User: A phenylalanine on one of its helices, beside the edge of a β-sheet, marks this site on a bacterial HicB family antitoxin of a type II toxin-antitoxin system. I have a 67-residue minibinder for it.

Target: MQYTMVTEKSPGNYAAYAPDLPDCIATGATREETVWEMRRALAFHVESLREHGEPVPEPRCIATMVNVAAHARSIDHLVLQTRIESVAYRGK

Starting binder: MKVEIPDEPDAELVDQEERFVAIRFRGTLMRLFIPDSGSNTARIRGLRITIERDEDGVYVRIRPRQQ

Predicted structure:
Amino acid sequence: MQYTMVTEKSPGNYAAYAPDLPDCIATGATREETVWEMRRALAFHVESLREHGEPVPEPRCIATMVNVAAHARSIDHLVLQTRIESVAYRGK
Amino acid sequence: MKVEIPDEPDAELVDQEERFVAIRFRGTLMRLFIPDSGSNTARIRGLRITIERDEDGVYVRIRPRQQ
């Protein structure tokens, strides 16, 4: 099971959330650490929902990079997608 | 180590680790990085989240992002 994650960088800090599970936030000193902590937050939240018989939201959000230039220019953009796997996976 | 969280009924300390604190705030589960000293601030989902650390403890403050 994979959920889309969004990270926001600040000077010396990072924060993350998941659009399909907006009730989870994580922060960290690096982007990699923030992703790791977000995996833990999502896994805990999903497990809690299951234990309480609550539905686990299906992943439906996809992150897409778009160019917003209004004039004809060369476009060099990378499409970034961040994946977070559910509990019991190891990709460390 | 002492951990202070926002003083309101919808805030709860869930867990505490050496480098992270987990709280629930208005239904949102947060795993927040604790700086080695001083403070850090993260802006995410309309919130401004500040963690301060001194020799006595860790202090969590959460405010609307435009503040």
């Amino acid at each position: 099971m994979q959920y889309t994650m969004v990270t926001e960088k600040s000077p010396g800090n990072y924060a993350a959330y998941a659009p399909d599970l907006p009730d989870c936030i994580a922060t960290g000193a690096t982007r990699e650490e923030t992703v790791w902590e977000m995996r833990r937050a999502l896994a805990f939240h999903v497990e809690s929902l299951r234990e309480h018989g609550e539905p686990v939201p299906e992943p439906r959000c996809i992150a897409t990079m778009v160019n917003v230039a209004a004039h004809a220019r060369s476009i060099d953009h990378l499409v970034l997608q961040t994946r977070i796997e559910s509990v019991a996976y190891r990709g460390k | 180590m002492k951990v202070e969280i926002p003083d309101e009924p919808d805030a709860e300390l869930v867990d505490q680790e050496e480098r992270f604190v987990a709280i629930r705030f208005r239904g949102t589960l947060m795993r927040l990085f604790i700086p080695d000293s001083g403070s850090n601030t993260a802006r995410i989902r309309g919130l401004r989240i500040t963690i301060e650390r001194d020799e006595d403890g860790v202090y969590v403050r959460i405010r609307p992002r435009q503040q």

How do they fit together?

Advisor: All structures and binding changes here are computed predictions, not laboratory measurements. The binder's third strand pairs with the target's backbone at D23, I25 and T27, next to the helix bearing E37, R40, A41, that phenylalanine (F44) and H45. Its fourth strand lies against target N13 and A15 to Y17. Each trial changes the parent sequence, meaning the best design so far.

User: Does T28E/M30I hold the target more firmly than the parent sequence does?

Advisor: No, far less firmly, by prediction. Binder T28 rests against target D23, C24 and I25, and binder M30 against I25. The variant cannot be placed reliably, so its contacts are unknown. Glutamate may be repelled by D23, but either change could be responsible.

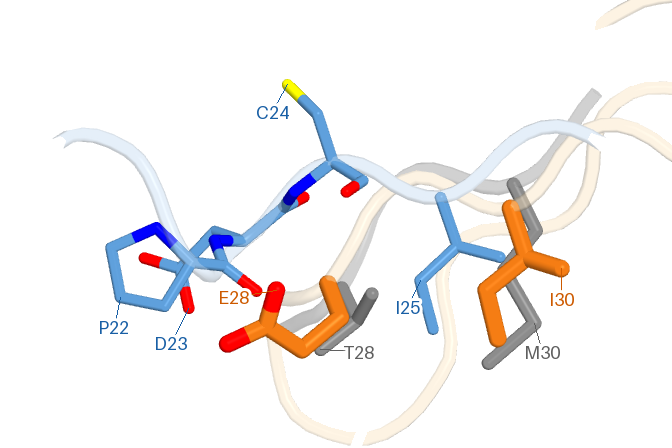
T28E/M30I laid onto the parent's pose near target D23, C24 and I25, with old side chains gray, new ones orange and target residues blue. Here and below, any dashes link polar atoms that lie close in one sampled model; the text goes by what most predictions agree on, which may be fewer bonds.

User: Would I regret ordering A42F/I44L?

Advisor: Probably, as predicted binding gets worse. Binder A42 only grazes target N13, A15 and T27, while binder I44 nestles against target A15, A16, Y17 and I25. Again no trustworthy pose emerges. The ring may lack room, or leucine may fit the patch poorly.

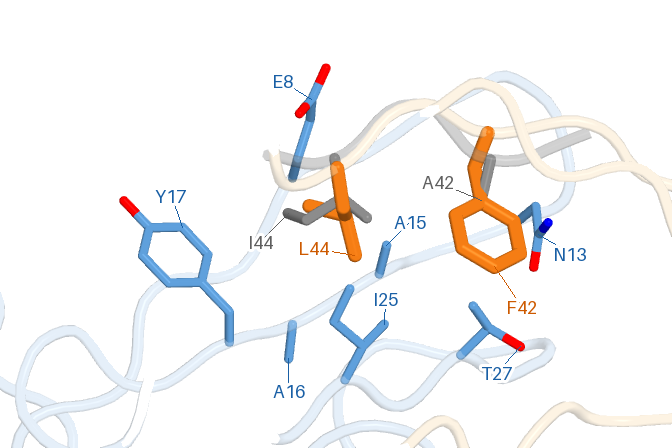
A42F/I44L laid onto the parent's pose near target N13, A15, Y17 and I25.

User: Predict the consequence of F20S/L29T for target engagement.

Advisor: Engagement is expected to strengthen. Binder F20 lies against target E33 and E37, an acidic setting for a hydrophobic ring, whereas serine hydrogen-bonds to E37. Binder T29 keeps leucine's backbone pairing and its contact with target F44, adds packing against A41 and H45, and hydrogen-bonds to H45. Binder R24 also bonds to that histidine. Both changes plausibly suit their polar neighbors, though neither can take sole credit. The pair enters the parent sequence.

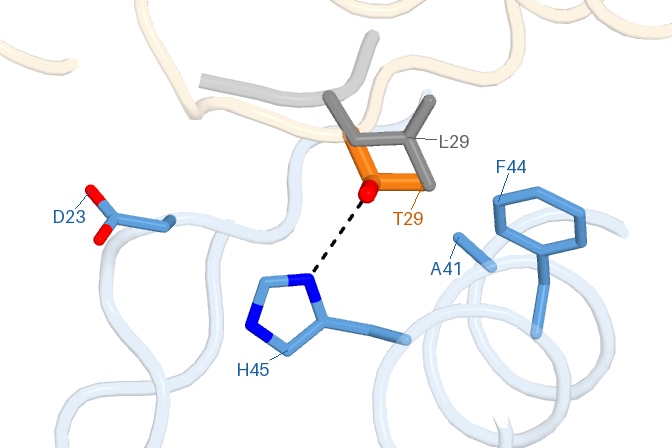
L29T with target D23, A41, F44 and H45.

User: Does the T29L/I62V variant bind more tightly or more loosely than the parent sequence?

Advisor: Much more loosely in the model. Leucine keeps the backbone pairing and touches target A41 and F44, but the hydrogen bonds from binder T29 and R24 to target H45 disappear. Binder position 62 makes no lasting target contact with either side chain. That points toward the lost threonine, although I62V could disturb the binder's own fold.

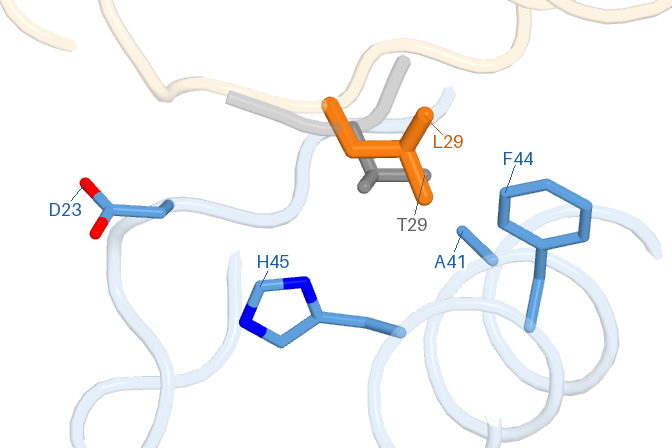
T29L with target D23, A41, F44 and H45.

User: Is the target held more firmly with A22L?

Advisor: Yes, the prediction is a firmer hold. Binder A22 has no steady contact with the target, while leucine reaches target F44. Covering an aromatic ring with a hydrophobic side chain is the likely benefit, even though binder R24 loses its bond to target H45. Binder S20 also switches its hydrogen bond from target E37 to R40. A22L is carried forward.

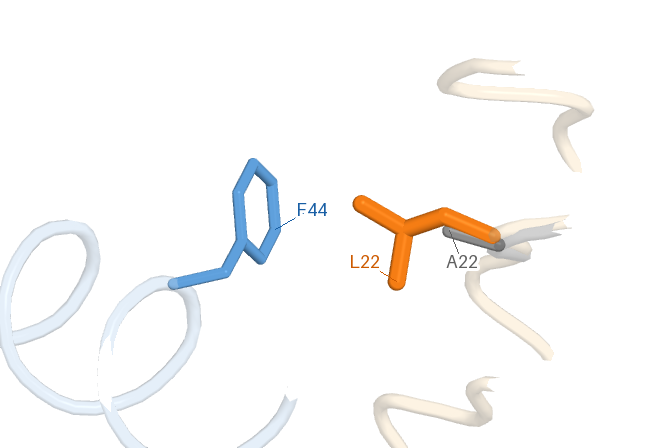
A22L with target F44.

User: Would R31A/I44V be an order to regret?

Advisor: Not really, since predicted binding is about unchanged. Binder R31 forms a salt bridge with target E37 but sits near the similarly charged R40. Alanine gives up both the attraction and the repulsion while keeping the backbone bonds to target I25 and T27. Binder V44 touches the same residues as isoleucine. The changes could be neutral or could cancel, and the parent sequence stays.

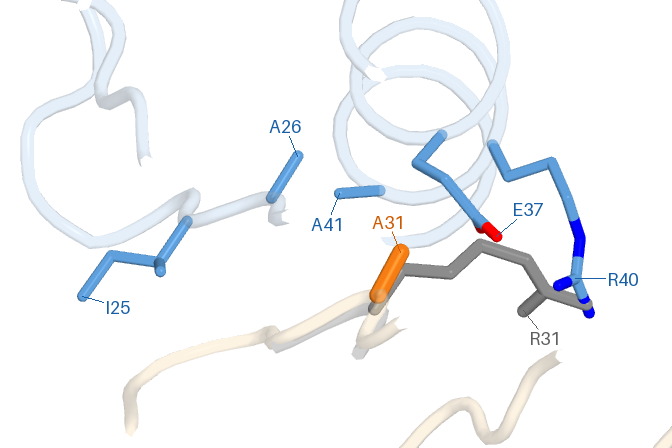
R31A with target I25, E37, R40 and A41.

User: What does R31A alone do to engagement?

Advisor: Stronger engagement is predicted. Alanine fits against target E37 and A41 with the strand pairing intact. Binder D15 gains a salt bridge with target R40 and binder S20 regains target E37, while the bridges from binder E17 and R19 go. Removing a bulky positive side chain beside R40 seems worth those losses. It also appears that I44V offset this gain in the previous trial. R31A joins the parent sequence.

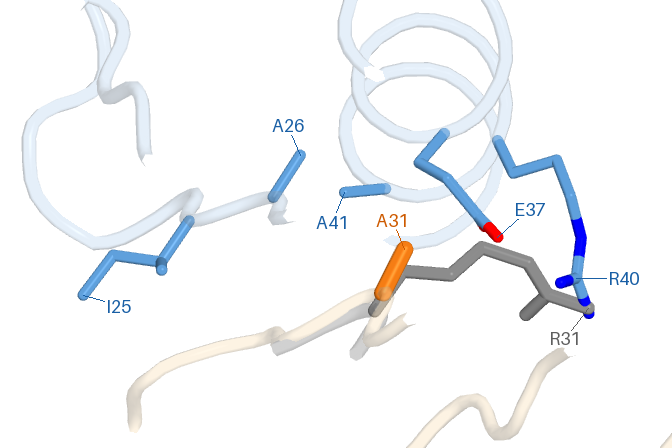
R31A with target I25, E37, R40 and A41.

User: Tighter or looser with R43P/I44V?

Advisor: Far looser, according to the prediction. Binder position 43 only brushes target E8, S10 and A15, as arginine or proline. Binder V44 retains target A15 and I25 but loses A16 and Y17, and binder N40 loses its hydrogen bond to target N13. Proline lacks a backbone amide hydrogen and may distort this strand, but this trial cannot divide the blame.

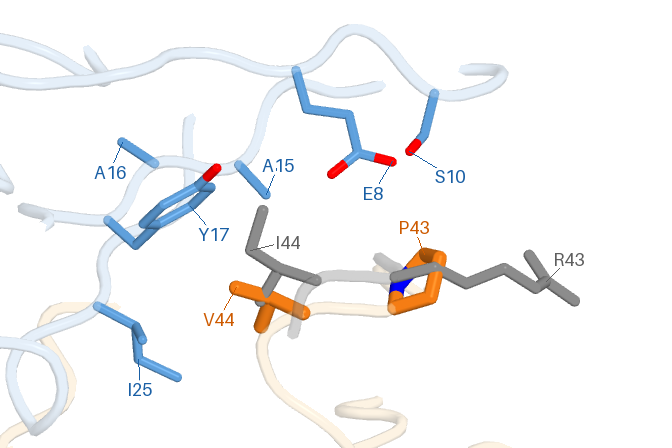
R43P/I44V with target E8, S10, A15, A16, Y17 and I25.

User: Does T29R/R65N give a firmer grip than the parent sequence?

Advisor: No, the computed grip is much weaker. Binder R29 still hydrogen-bonds to target H45 and adds S48, but no longer packs against A41. Binder N65 lacks arginine's salt bridge with target E8, and binder N40 leaves target N13. Either change may be at fault, and the new hydrogen bond does not rescue the pair.

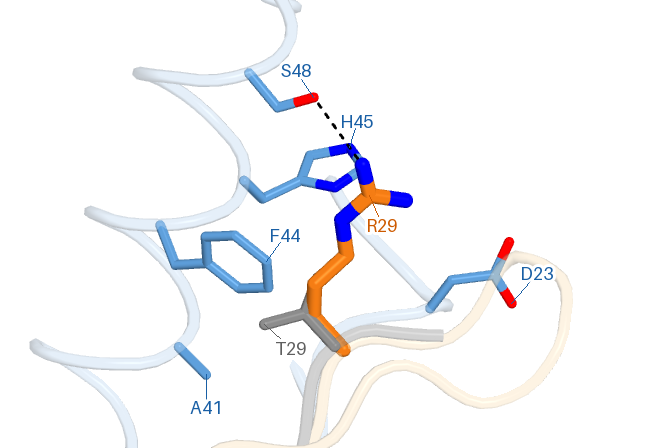
T29R with target D23, A41, F44, H45 and S48.

User: Am I likely to regret R45F?

Advisor: Probably, because predicted binding falls sharply. Binder R45 lies against target Y17 and P22 and hydrogen-bonds to the P22 backbone. Phenylalanine touches Y17 and I25 but cannot donate that bond, and binder N40 loses target N13. This spot seems to need a polar tip as well as packing.

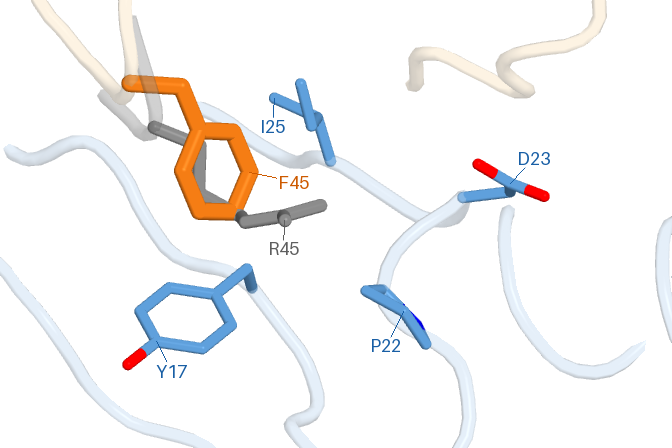
R45F with target Y17, P22, D23 and I25.

User: Predict how L47A affects engagement.

Advisor: The expected result is much weaker engagement. Binder L47 just skims target I25, and alanine makes no steady contact. The salt bridge from binder R65 to target E8 goes, while one from binder E17 to target R40 returns. These shifts hardly explain so large a drop, so leucine may support the binder's own packing.

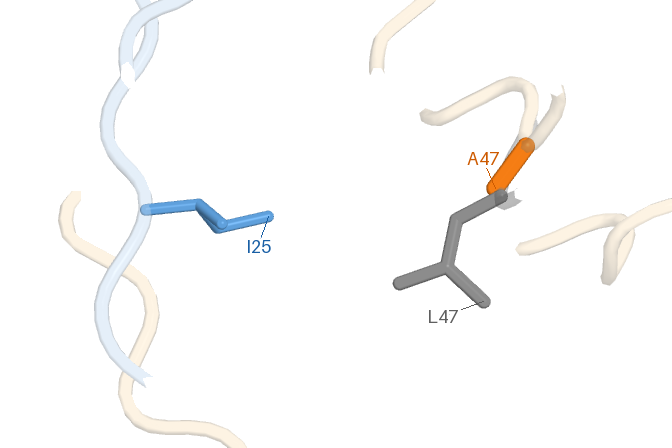
L47A with target I25.

User: Does R43P by itself bind more tightly or more loosely?

Advisor: Far more loosely in the model. Its light contacts with target E8, S10 and A15 persist, yet binder N40 again parts from target N13. Proline is enough for a large loss without I44V, probably because it disrupts the fourth strand's backbone.

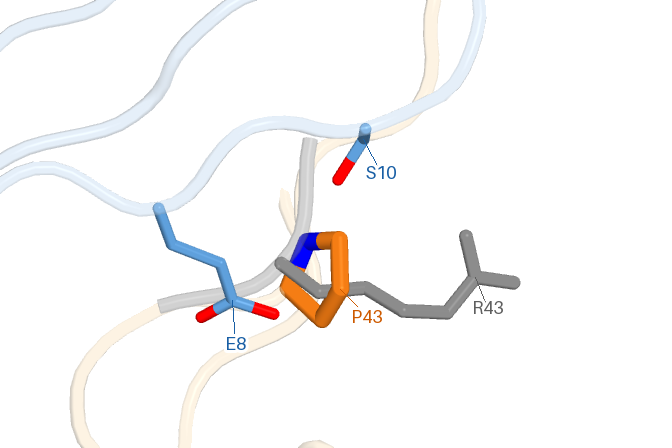
R43P with target E8 and S10.

User: Does G27K leave the target bound more firmly?

Advisor: No, the predicted hold is far less firm. Both glycine and lysine make only glancing contact with target D23 and H45, and lysine forms no salt bridge. Binder R45 loses its bond to the target's P22 backbone. The loop leading into the binder's pairing strand may need a backbone shape that glycine adopts most easily.

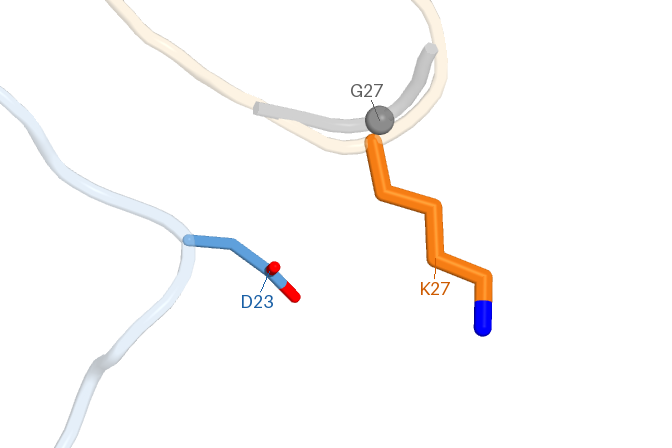
G27K with target D23.

User: Would I be sorry to have ordered A31V?

Advisor: Probably, as modelled binding worsens. Valine keeps the backbone bonds and adds packing against target R40. Binder E17 and R19 recover their salt bridges, but binder S20 loses its hydrogen bond to target E37. With both arginine and valine faring worse than alanine, the space beside the target's helix appears to favor a small side chain.

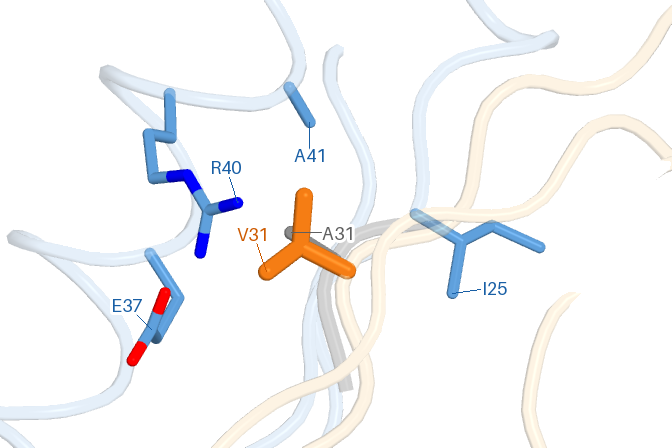
A31V with target I25, E37, R40 and A41.

User: What engagement do you expect from D15E/R43P?

Advisor: Much weaker engagement is predicted. Binder E15 preserves aspartate's salt bridge with target R40. Binder P43 slips away from target A15, while binder N40 loses target N13 and binder R45 loses its bond to target P22. Since proline alone causes a large drop, this says little about D15E.

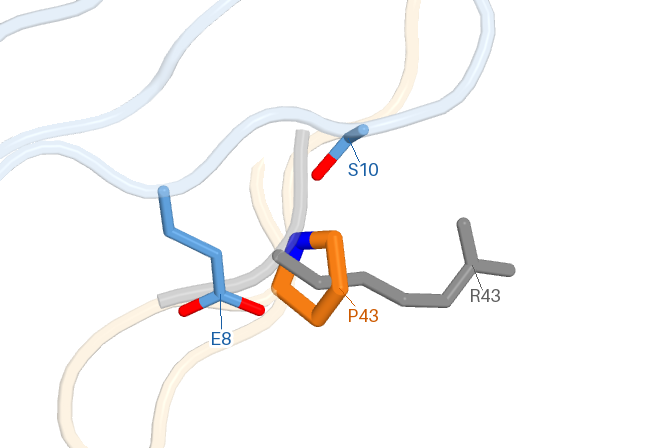
R43P with target E8 and S10.

User: Is L32T a tighter or a looser binder than the parent sequence?

Advisor: A far looser one, as computed. Leucine and threonine both pack against target T27, so the contacts do not explain the result. A shorter, more polar side chain may provide less hydrophobic support for the pairing strand.

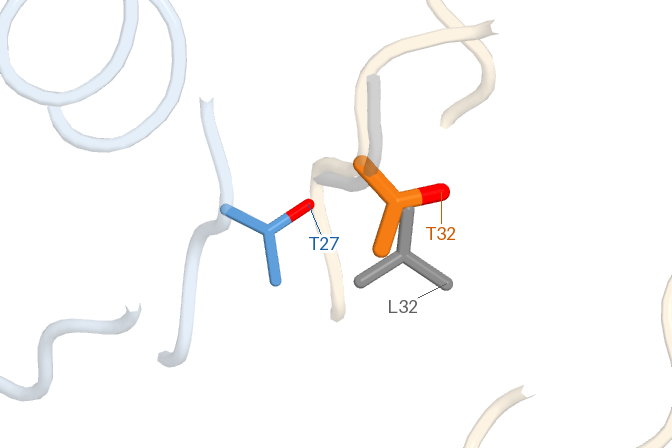
L32T with target T27.

User: Which design comes out best overall?

Advisor: The one carrying F20S/A22L/L29T/R31A. It is predicted to bind far better than the starting design, with a confidently modelled interface.

Final binder: MKVEIPDEPDAELVDQEERSVLIRFRGTTMALFIPDSGSNTARIRGLRITIERDEDGVYVRIRPRQQ

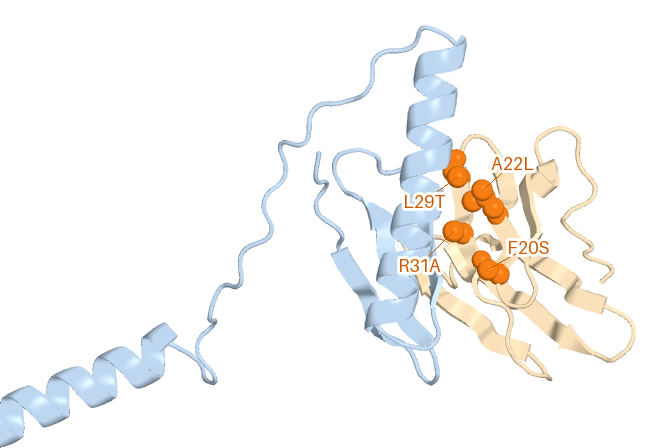
The whole final complex, with the target pale blue, the binder pale orange and side chains that differ from the start as orange spheres.

User: So what does this target want from a binder?

Advisor: The predictions favor a strand that pairs with target D23, I25 and T27, here through binder positions 29, 31 and 33. Facing the target's helix, they favor alanine at binder 31 and leucine at 22 to cover target F44. Threonine at binder 29, bonding to target H45, and serine at 20, bonding to target E37 and R40, are favored as a pair. Binder D15 supplies a negative charge for target R40.

On the sheet side, they favor isoleucine at binder 44 against target A15 to Y17 and I25, and arginine at 45 to reach the target's P22 backbone. Binder N40 and T41 hydrogen-bond to target N13. Binder G27, L32 and L47 appear worth keeping despite their modest contacts.

The changes to avoid, by prediction, are bulk or positive charge at binder 31, proline at 43, phenylalanine at 45, lysine at 27, and trimming the leucines at 32 and 47.